# Mutating a nanobody against a UPF0033 domain-containing protein

The starting design is a nanobody modelled against a UPF0033 domain-containing protein from Bacillota. It sits mainly on the target's strands, using its CDR1 and CDR3 loops. All structures and outcomes here are computed predictions, and none has been checked by experiment.

Target: MEIDVRGLSCPIPVIRTKAAVEKGEKSLLIMGDTEVARENVAKYLKGAGFSIVDNGVENGVWCIKAEK

Starting nanobody: DVQLVESGGGLVQPGGSLRLSCAASGRLFKYYTMGWFRQAPGKAREFVVAISSDGVTYDAVSLEGRFTISRDNAKNTVYLQINSLRPEDTAVYYCASGFITDPSAVGDPGKYDYWGQGTLVTVSS

Modelled complex:
Amino acid sequence: MEIDVRGLSCPIPVIRTKAAVEKGEKSLLIMGDTEVARENVAKYLKGAGFSIVDNGVENGVWCIKAEK
Amino acid sequence: DVQLVESGGGLVQPGGSLRLSCAASGRLFKYYTMGWFRQAPGKAREFVVAISSDGVTYDAVSLEGRFTISRDNAKNTVYLQINSLRPEDTAVYYCASGFITDPSAVGDPGKYDYWGQGTLVTVSS
């Protein structure tokens, strides 16, 4: 499942990520543009039992790929 | 910025085939939806085909399956195979990329963040 949180401020990126996890999604691809959101989304996903497959920044955007 | 560079355009005869390439920059290429659009002189830009990051393809129904998209994430390249070329296929073909979460929006040029300069395909007898 793909989630676009670019242009969104905390806590919205984590809230949308949590909503997807609570729906039972086991594979997530998330794109955002703030470092605070990147850190908080990664922290939430690790705490929810996901493995972070990719976590990188390029051209002002970041991407997290996570799997459970 | 992500850069997209199309190549492979040229003059072809009706009934012929042509393969276009789009070279992309950046490590996040594999996470973008990639699309091909075209614009004939005096016409609006038209959706042709797209391919999601996970390889699902989408095509414009009016093009009768003559256009096939593929991607090679290791080479950061997208391909457009055009078969059974017709004079009405004459256009500038554009490669585009975007992070598109709604599959129904893959045909909307406004959802794409990055565009190439285009490559001209001319079909003439």

Numbering runs sequentially along each chain and follows no antibody scheme. CDR3 lies against the target's Glu2, Ile3, Asp4, Arg6, Leu29 and Met31. CDR1 shares the last two and extends to the target's Asp54, Glu58 and Cys63. Each candidate carries one nanobody mutation and is compared with the template, the best design so far.

## Thr101 to Phe

Thr101, in CDR3, rests on the target's Glu2 and Ile3. What does an aromatic ring do here?

Result: The candidate ranks far lower, and the model cannot place it reliably. The ring may be too bulky to fit against this strand.

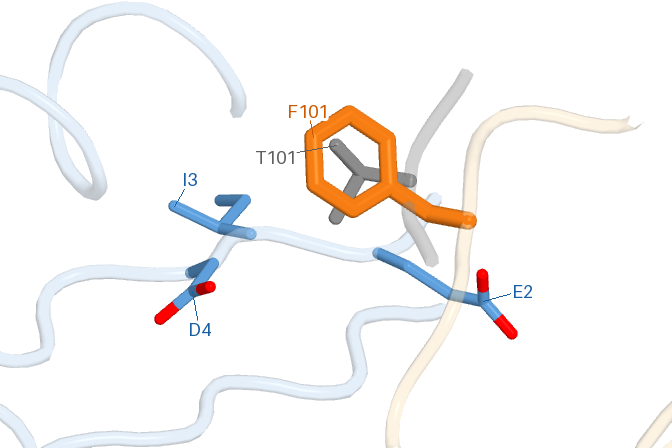
Thr101 to Phe beside the target's Glu2, Ile3 and Asp4, with the old side chain gray, the new one orange and target residues blue. These views use one predicted model apiece and draw its polar contacts as dashes; the discussion ignores those that don't recur across predictions.

## Lys30 to Arg

Lys30, in CDR1, only grazes the target's Asp54. How does a different positive side chain compare?

Result: The ranking is essentially unchanged, and the template stays. Arginine makes no lasting contact, so it probably just replaces one loosely engaged charge with another.

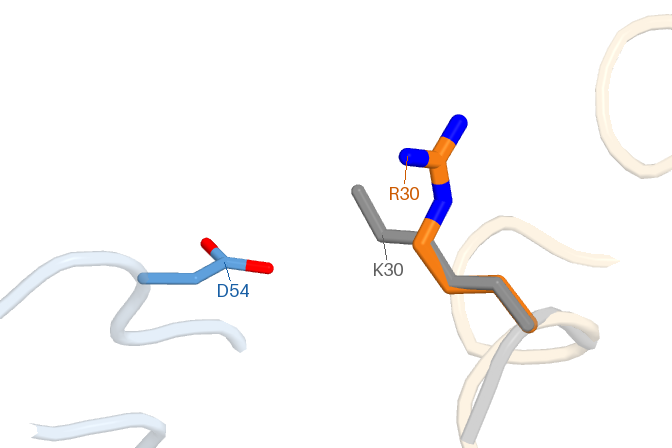
Lys30 to Arg near the target's Asp54.

## Tyr32 to Trp

Tyr32, in CDR1, leans on the target's Met31. What follows from enlarging the ring?

Result: The modelled interaction gets weaker. Tryptophan still meets Met31 but gains no partner, and the contacts alone do not explain the drop.

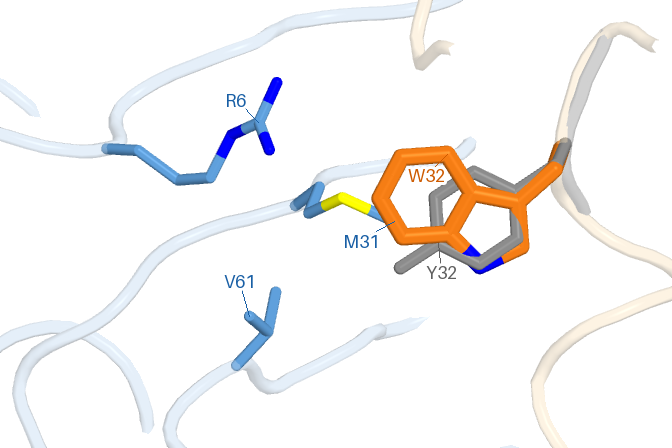
Tyr32 to Trp with the target's Arg6, Met31 and Val61.

## Phe99 to Glu

Phe99, in CDR3, covers the target's Glu2, Ile3, Asp4, Leu29 and Met31. How does an acidic side chain fare?

Result: This candidate is much less likely to bind, by the model, and has no dependable pose. Glutamate removes a broad nonpolar face and brings negative charge near two target acids, both plausible costs.

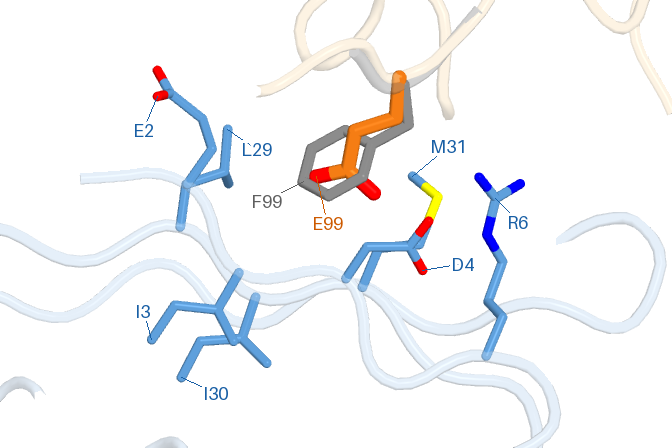
Phe99 to Glu, laid onto the earlier pose, with target residues including Glu2, Asp4, Leu29 and Met31.

## Arg27 to Tyr

Arg27, in CDR1, forms a salt bridge with the target's Asp54 and meets its Glu58 through packing and a backbone hydrogen bond. What happens with a neutral ring?

Result: Predicted affinity is higher, and this candidate becomes the template. Tyr27 only brushes Glu58, but neighbouring Leu28 leaves the target's Cys63 and gains its Gly56, Val57 and Trp62. The nanobody's Asp1 also loses a backbone hydrogen bond to the target's Asn59. The benefit probably comes from the loop settling differently.

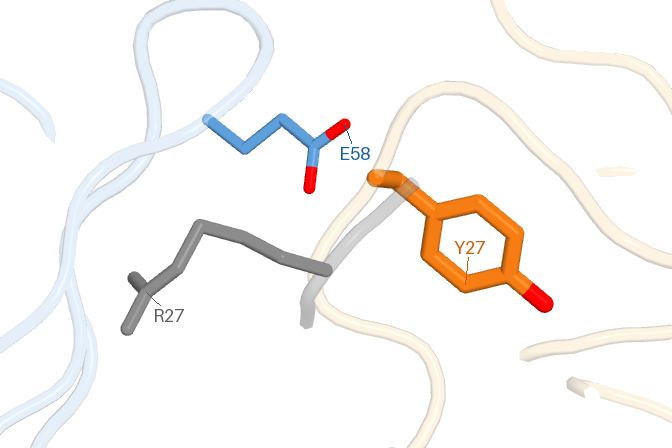
Arg27 to Tyr near the target's Glu58, with the old binder laid onto the new pose.

## Thr101 to Leu

Back in CDR3, Thr101 touches the target's Glu2 and Ile3. Does leucine suit that spot?

Result: The ranking falls sharply, and no convincing pose emerges. Like phenylalanine, leucine is larger than threonine and lacks its hydroxyl; either difference could matter.

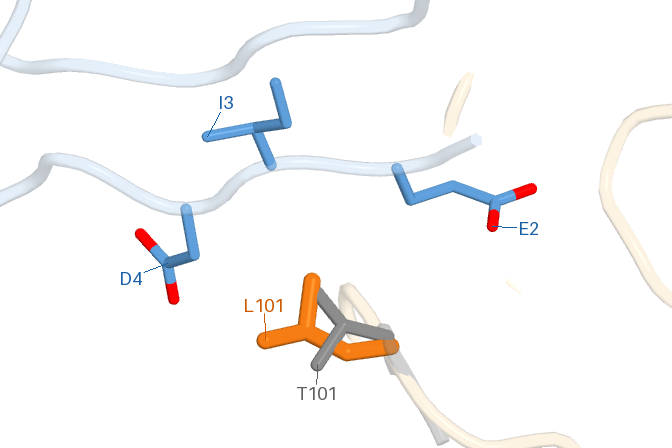
Thr101 to Leu beside the target's Glu2, Ile3 and Asp4.

## Phe99 to Met

Phe99 spans the target's Glu2 to Asp4, plus Leu29 and Met31. What does a flexible nonpolar chain do in its place?

Result: The modelled interface deteriorates greatly. Methionine keeps Glu2, Leu29 and Met31 but loses Ile3 and Asp4, while the nanobody's Leu28 trades the target's Gly56 for Cys63. A slender chain apparently cannot cover the patch as a flat ring does.

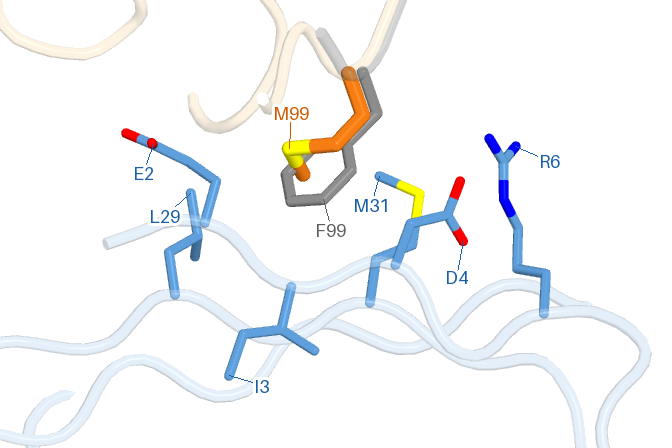
Phe99 to Met with target residues including Ile3, Asp4, Leu29 and Met31.

## Leu28 to Phe

Leu28, in CDR1, lies against the target's Gly56, Val57, Glu58 and Trp62. How does phenylalanine compare?

Result: It ranks lower, despite keeping those partners and adding the target's Cys63. The contacts give no clear cause, though the ring may fit less comfortably.

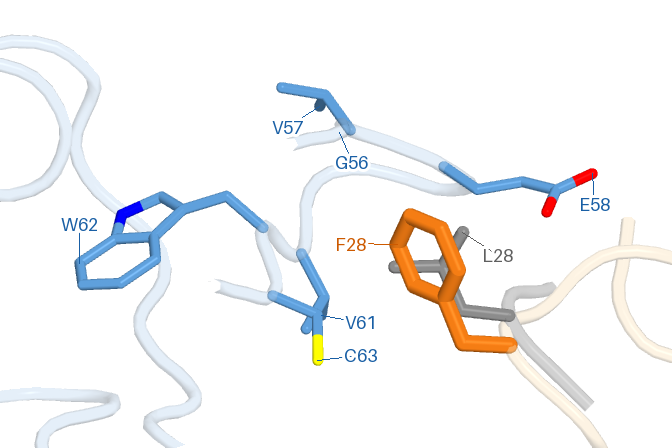
Leu28 to Phe with target residues including Gly56, Val57, Glu58, Trp62 and Cys63.

## Thr101 to Ile

Isoleucine branches near the backbone, as Thr101 does. How does it fare against the target's Glu2 and Ile3?

Result: Predicted affinity is much lower. Ile101 keeps both contacts and reaches the target's Asp4, and the nanobody's Leu28 picks up the target's Cys63. Extra contact does not rescue it, again suggesting a need for threonine's small size or hydroxyl.

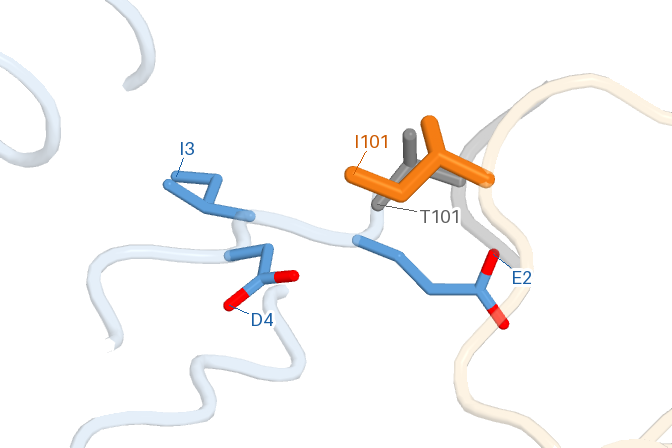
Thr101 to Ile beside the target's Glu2, Ile3 and Asp4.

## Gly26 to Val

Gly26, in CDR1, lightly touches the target's Glu58 and Asn59. What does adding a side chain do?

Result: The modelled interaction gets much weaker. Val26 and Tyr27 press on the target's Glu58, and Tyr27 and Leu28 form backbone hydrogen bonds with it. However, Leu28 loses the target's Gly56 and Val57. Glycine may permit a loop shape that valine hinders.

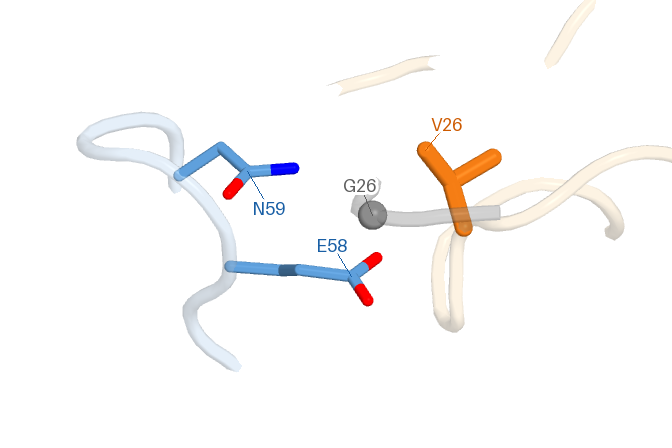
Gly26 to Val near the target's Glu58 and Asn59.

## Phe99 to Leu

Phe99 bridges the target's first strand and its Leu29 and Met31. What comes of a branched nonpolar replacement?

Result: The candidate ranks far lower, with no trustworthy pose. Taken with methionine, this suggests that the site needs the ring's size and shape as well as its hydrophobicity.

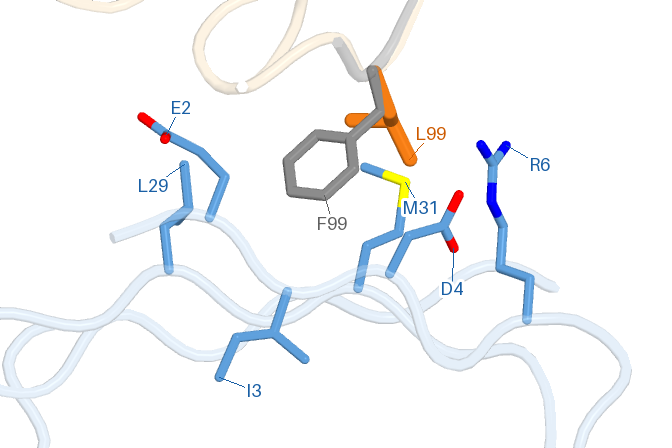
Phe99 to Leu, laid onto the earlier pose, with target residues including Ile3, Leu29 and Met31.

## Asp113 to Asn

Asp113, in CDR3, forms a salt bridge with Arg6 in a target loop. What is the effect of a similar shape without the charge?

Result: The modelled interface deteriorates. Asparagine hydrogen-bonds to Arg6, but that probably recovers only part of the attraction between opposite charges.

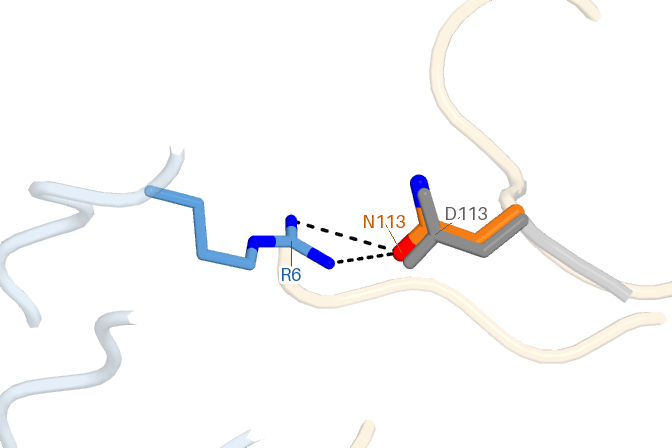
Asp113 to Asn facing the target's Arg6.

## Tyr32 to Ala

Tyr32 sits against the target's Met31. What happens when it shrinks to a methyl group?

Result: By the model, binding is far less likely, and the pose becomes uncertain. Alanine presumably leaves Met31 uncovered. Since tryptophan also ranks lower, tyrosine seems the closest fit of the three.

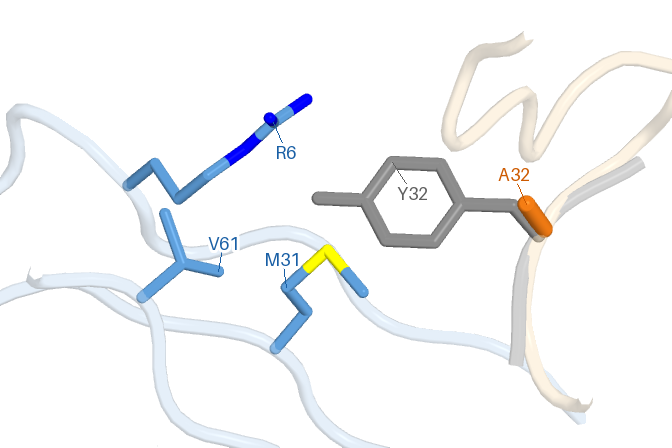
Tyr32 to Ala with the target's Arg6, Met31 and Val61.

## Thr101 to Arg

Thr101 contacts the target's Ile3 and acidic Glu2. How does a long positive side chain behave here?

Result: Predicted affinity drops steeply. Arginine lies on Glu2 and hydrogen-bonds to its backbone, but forms no salt bridge and loses Ile3. The nanobody's Leu28 exchanges the target's Gly56 for Cys63. All four replacements are larger than threonine, making limited room a plausible common cause.

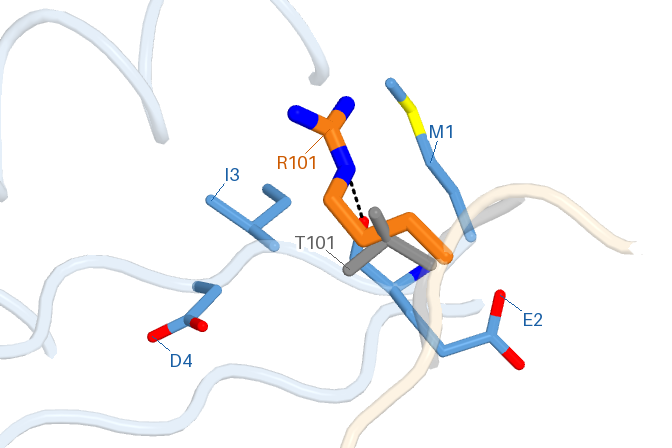
Thr101 to Arg beside the target's Met1, Glu2, Ile3 and Asp4.

## Ser53 to His

Ser53, in CDR2, makes only glancing contact with the target's Leu29. What does a polar ring do there?

Result: The modelled interface improves, and this candidate becomes the template, carrying Tyr27 and His53. Histidine rests on the target's Glu2 and Leu29 and hydrogen-bonds to Glu2, although the nanobody's Leu28 loses the target's Gly56. The ring probably suits this mixed surface because it can both pack and hydrogen-bond.

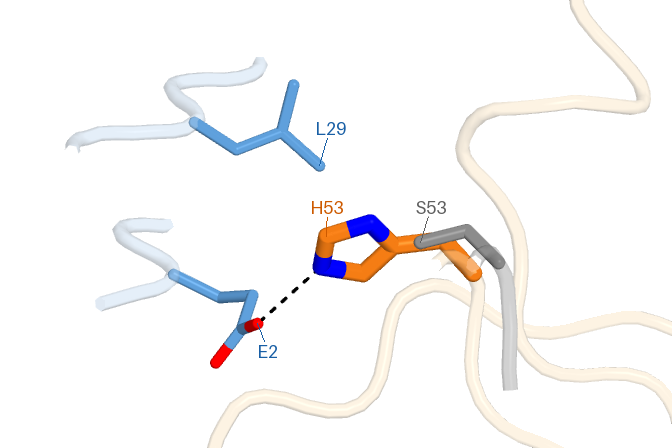
Ser53 to His with the target's Glu2 and Leu29.

## Tyr27 to Arg

Tyr27 just skims the target's Glu58. With His53 present, how does the original arginine compare?

Result: The candidate ranks lower, so Tyr27 stays. Arg27 regains its backbone hydrogen bond to Glu58 but not its salt bridge, and Leu28 loses the target's Val57 and Trp62. This supports the idea that tyrosine helps by positioning its neighbour.

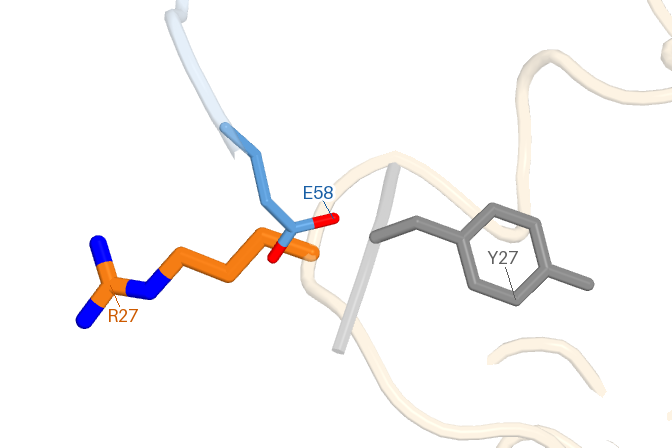
Tyr27 to Arg near the target's Glu58, with the old binder laid onto the new pose.

## Asp113 to Tyr

Asp113 pairs with the target's Arg6. What does an aromatic partner offer?

Result: The ranking is far lower, and the model finds no reliable placement. Tyrosine loses the charge, as asparagine does, and its added bulk may explain the larger penalty.

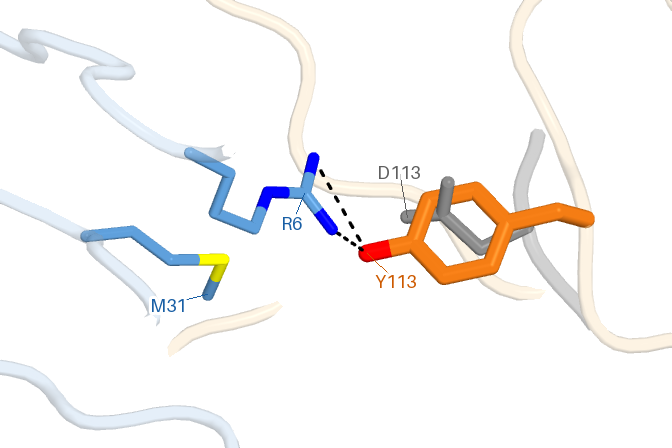
Asp113 to Tyr with the target's Arg6 and Met31.

## Leu28 to Tyr

Leu28 now contacts the target's Val57, Glu58 and Trp62. How does a ring bearing a hydroxyl fare?

Result: The modelled interaction gets weaker. Tyr28 leaves those partners for the target's Gly56 and Cys63 and hydrogen-bonds to its Asp54, while the nanobody's Tyr31 gains the target's Lys65. Both aromatic replacements trail leucine, suggesting that a smaller aliphatic side chain fits better.

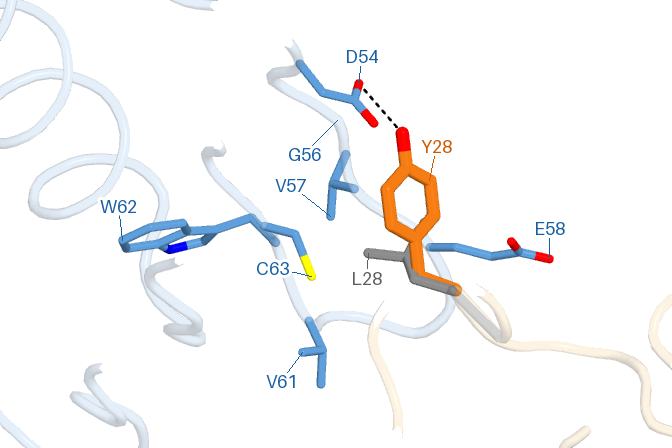
Leu28 to Tyr with target residues including Asp54, Gly56, Val57, Glu58, Trp62 and Cys63.

## The final design

The best design combines Arg27 to Tyr with Ser53 to His. It ranks far higher than the start, although its predicted interface is only moderately confident.

Final nanobody: DVQLVESGGGLVQPGGSLRLSCAASGYLFKYYTMGWFRQAPGKAREFVVAISHDGVTYDAVSLEGRFTISRDNAKNTVYLQINSLRPEDTAVYYCASGFITDPSAVGDPGKYDYWGQGTLVTVSS

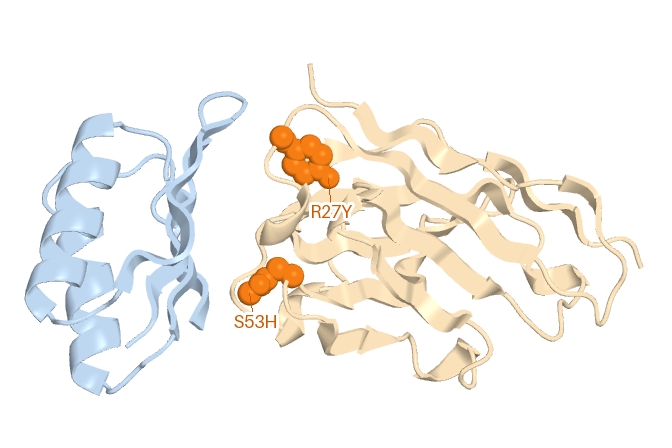
The final complex, with the target pale blue, the nanobody pale orange and the side chains that differ from the start as orange spheres.

## What this target wants from a binder

The predictions favor aromatic cover over the target's Leu29 and Met31. The nanobody's Phe99 spans both and reaches the target's first strand, while Tyr32 rests on Met31. Around them, the model prefers small Thr101 against that strand, a polar His53 ring at the target's Glu2, and negative Asp113 opposite its Arg6.

In CDR1, the favored arrangement is flexible Gly26, Tyr27, and Leu28 lying on the target's Val57, Glu58 and Trp62. The final model also has Tyr31 on the target's Leu29, Asp54 and Cys63, Lys30 salt-bridged to that Asp54, and CDR3's Tyr114 hydrogen-bonded to the target's Asn59. Neither Tyr31 nor Tyr114 is mutated in any candidate, so their importance is untested.

The predictions argue against enlarging nanobody positions 26, 28 and 101, replacing the rings at 32 and 99, restoring arginine at 27, or removing the charge at 113. Several candidates add contacts yet rank lower, so fit appears to matter more than the amount of contact.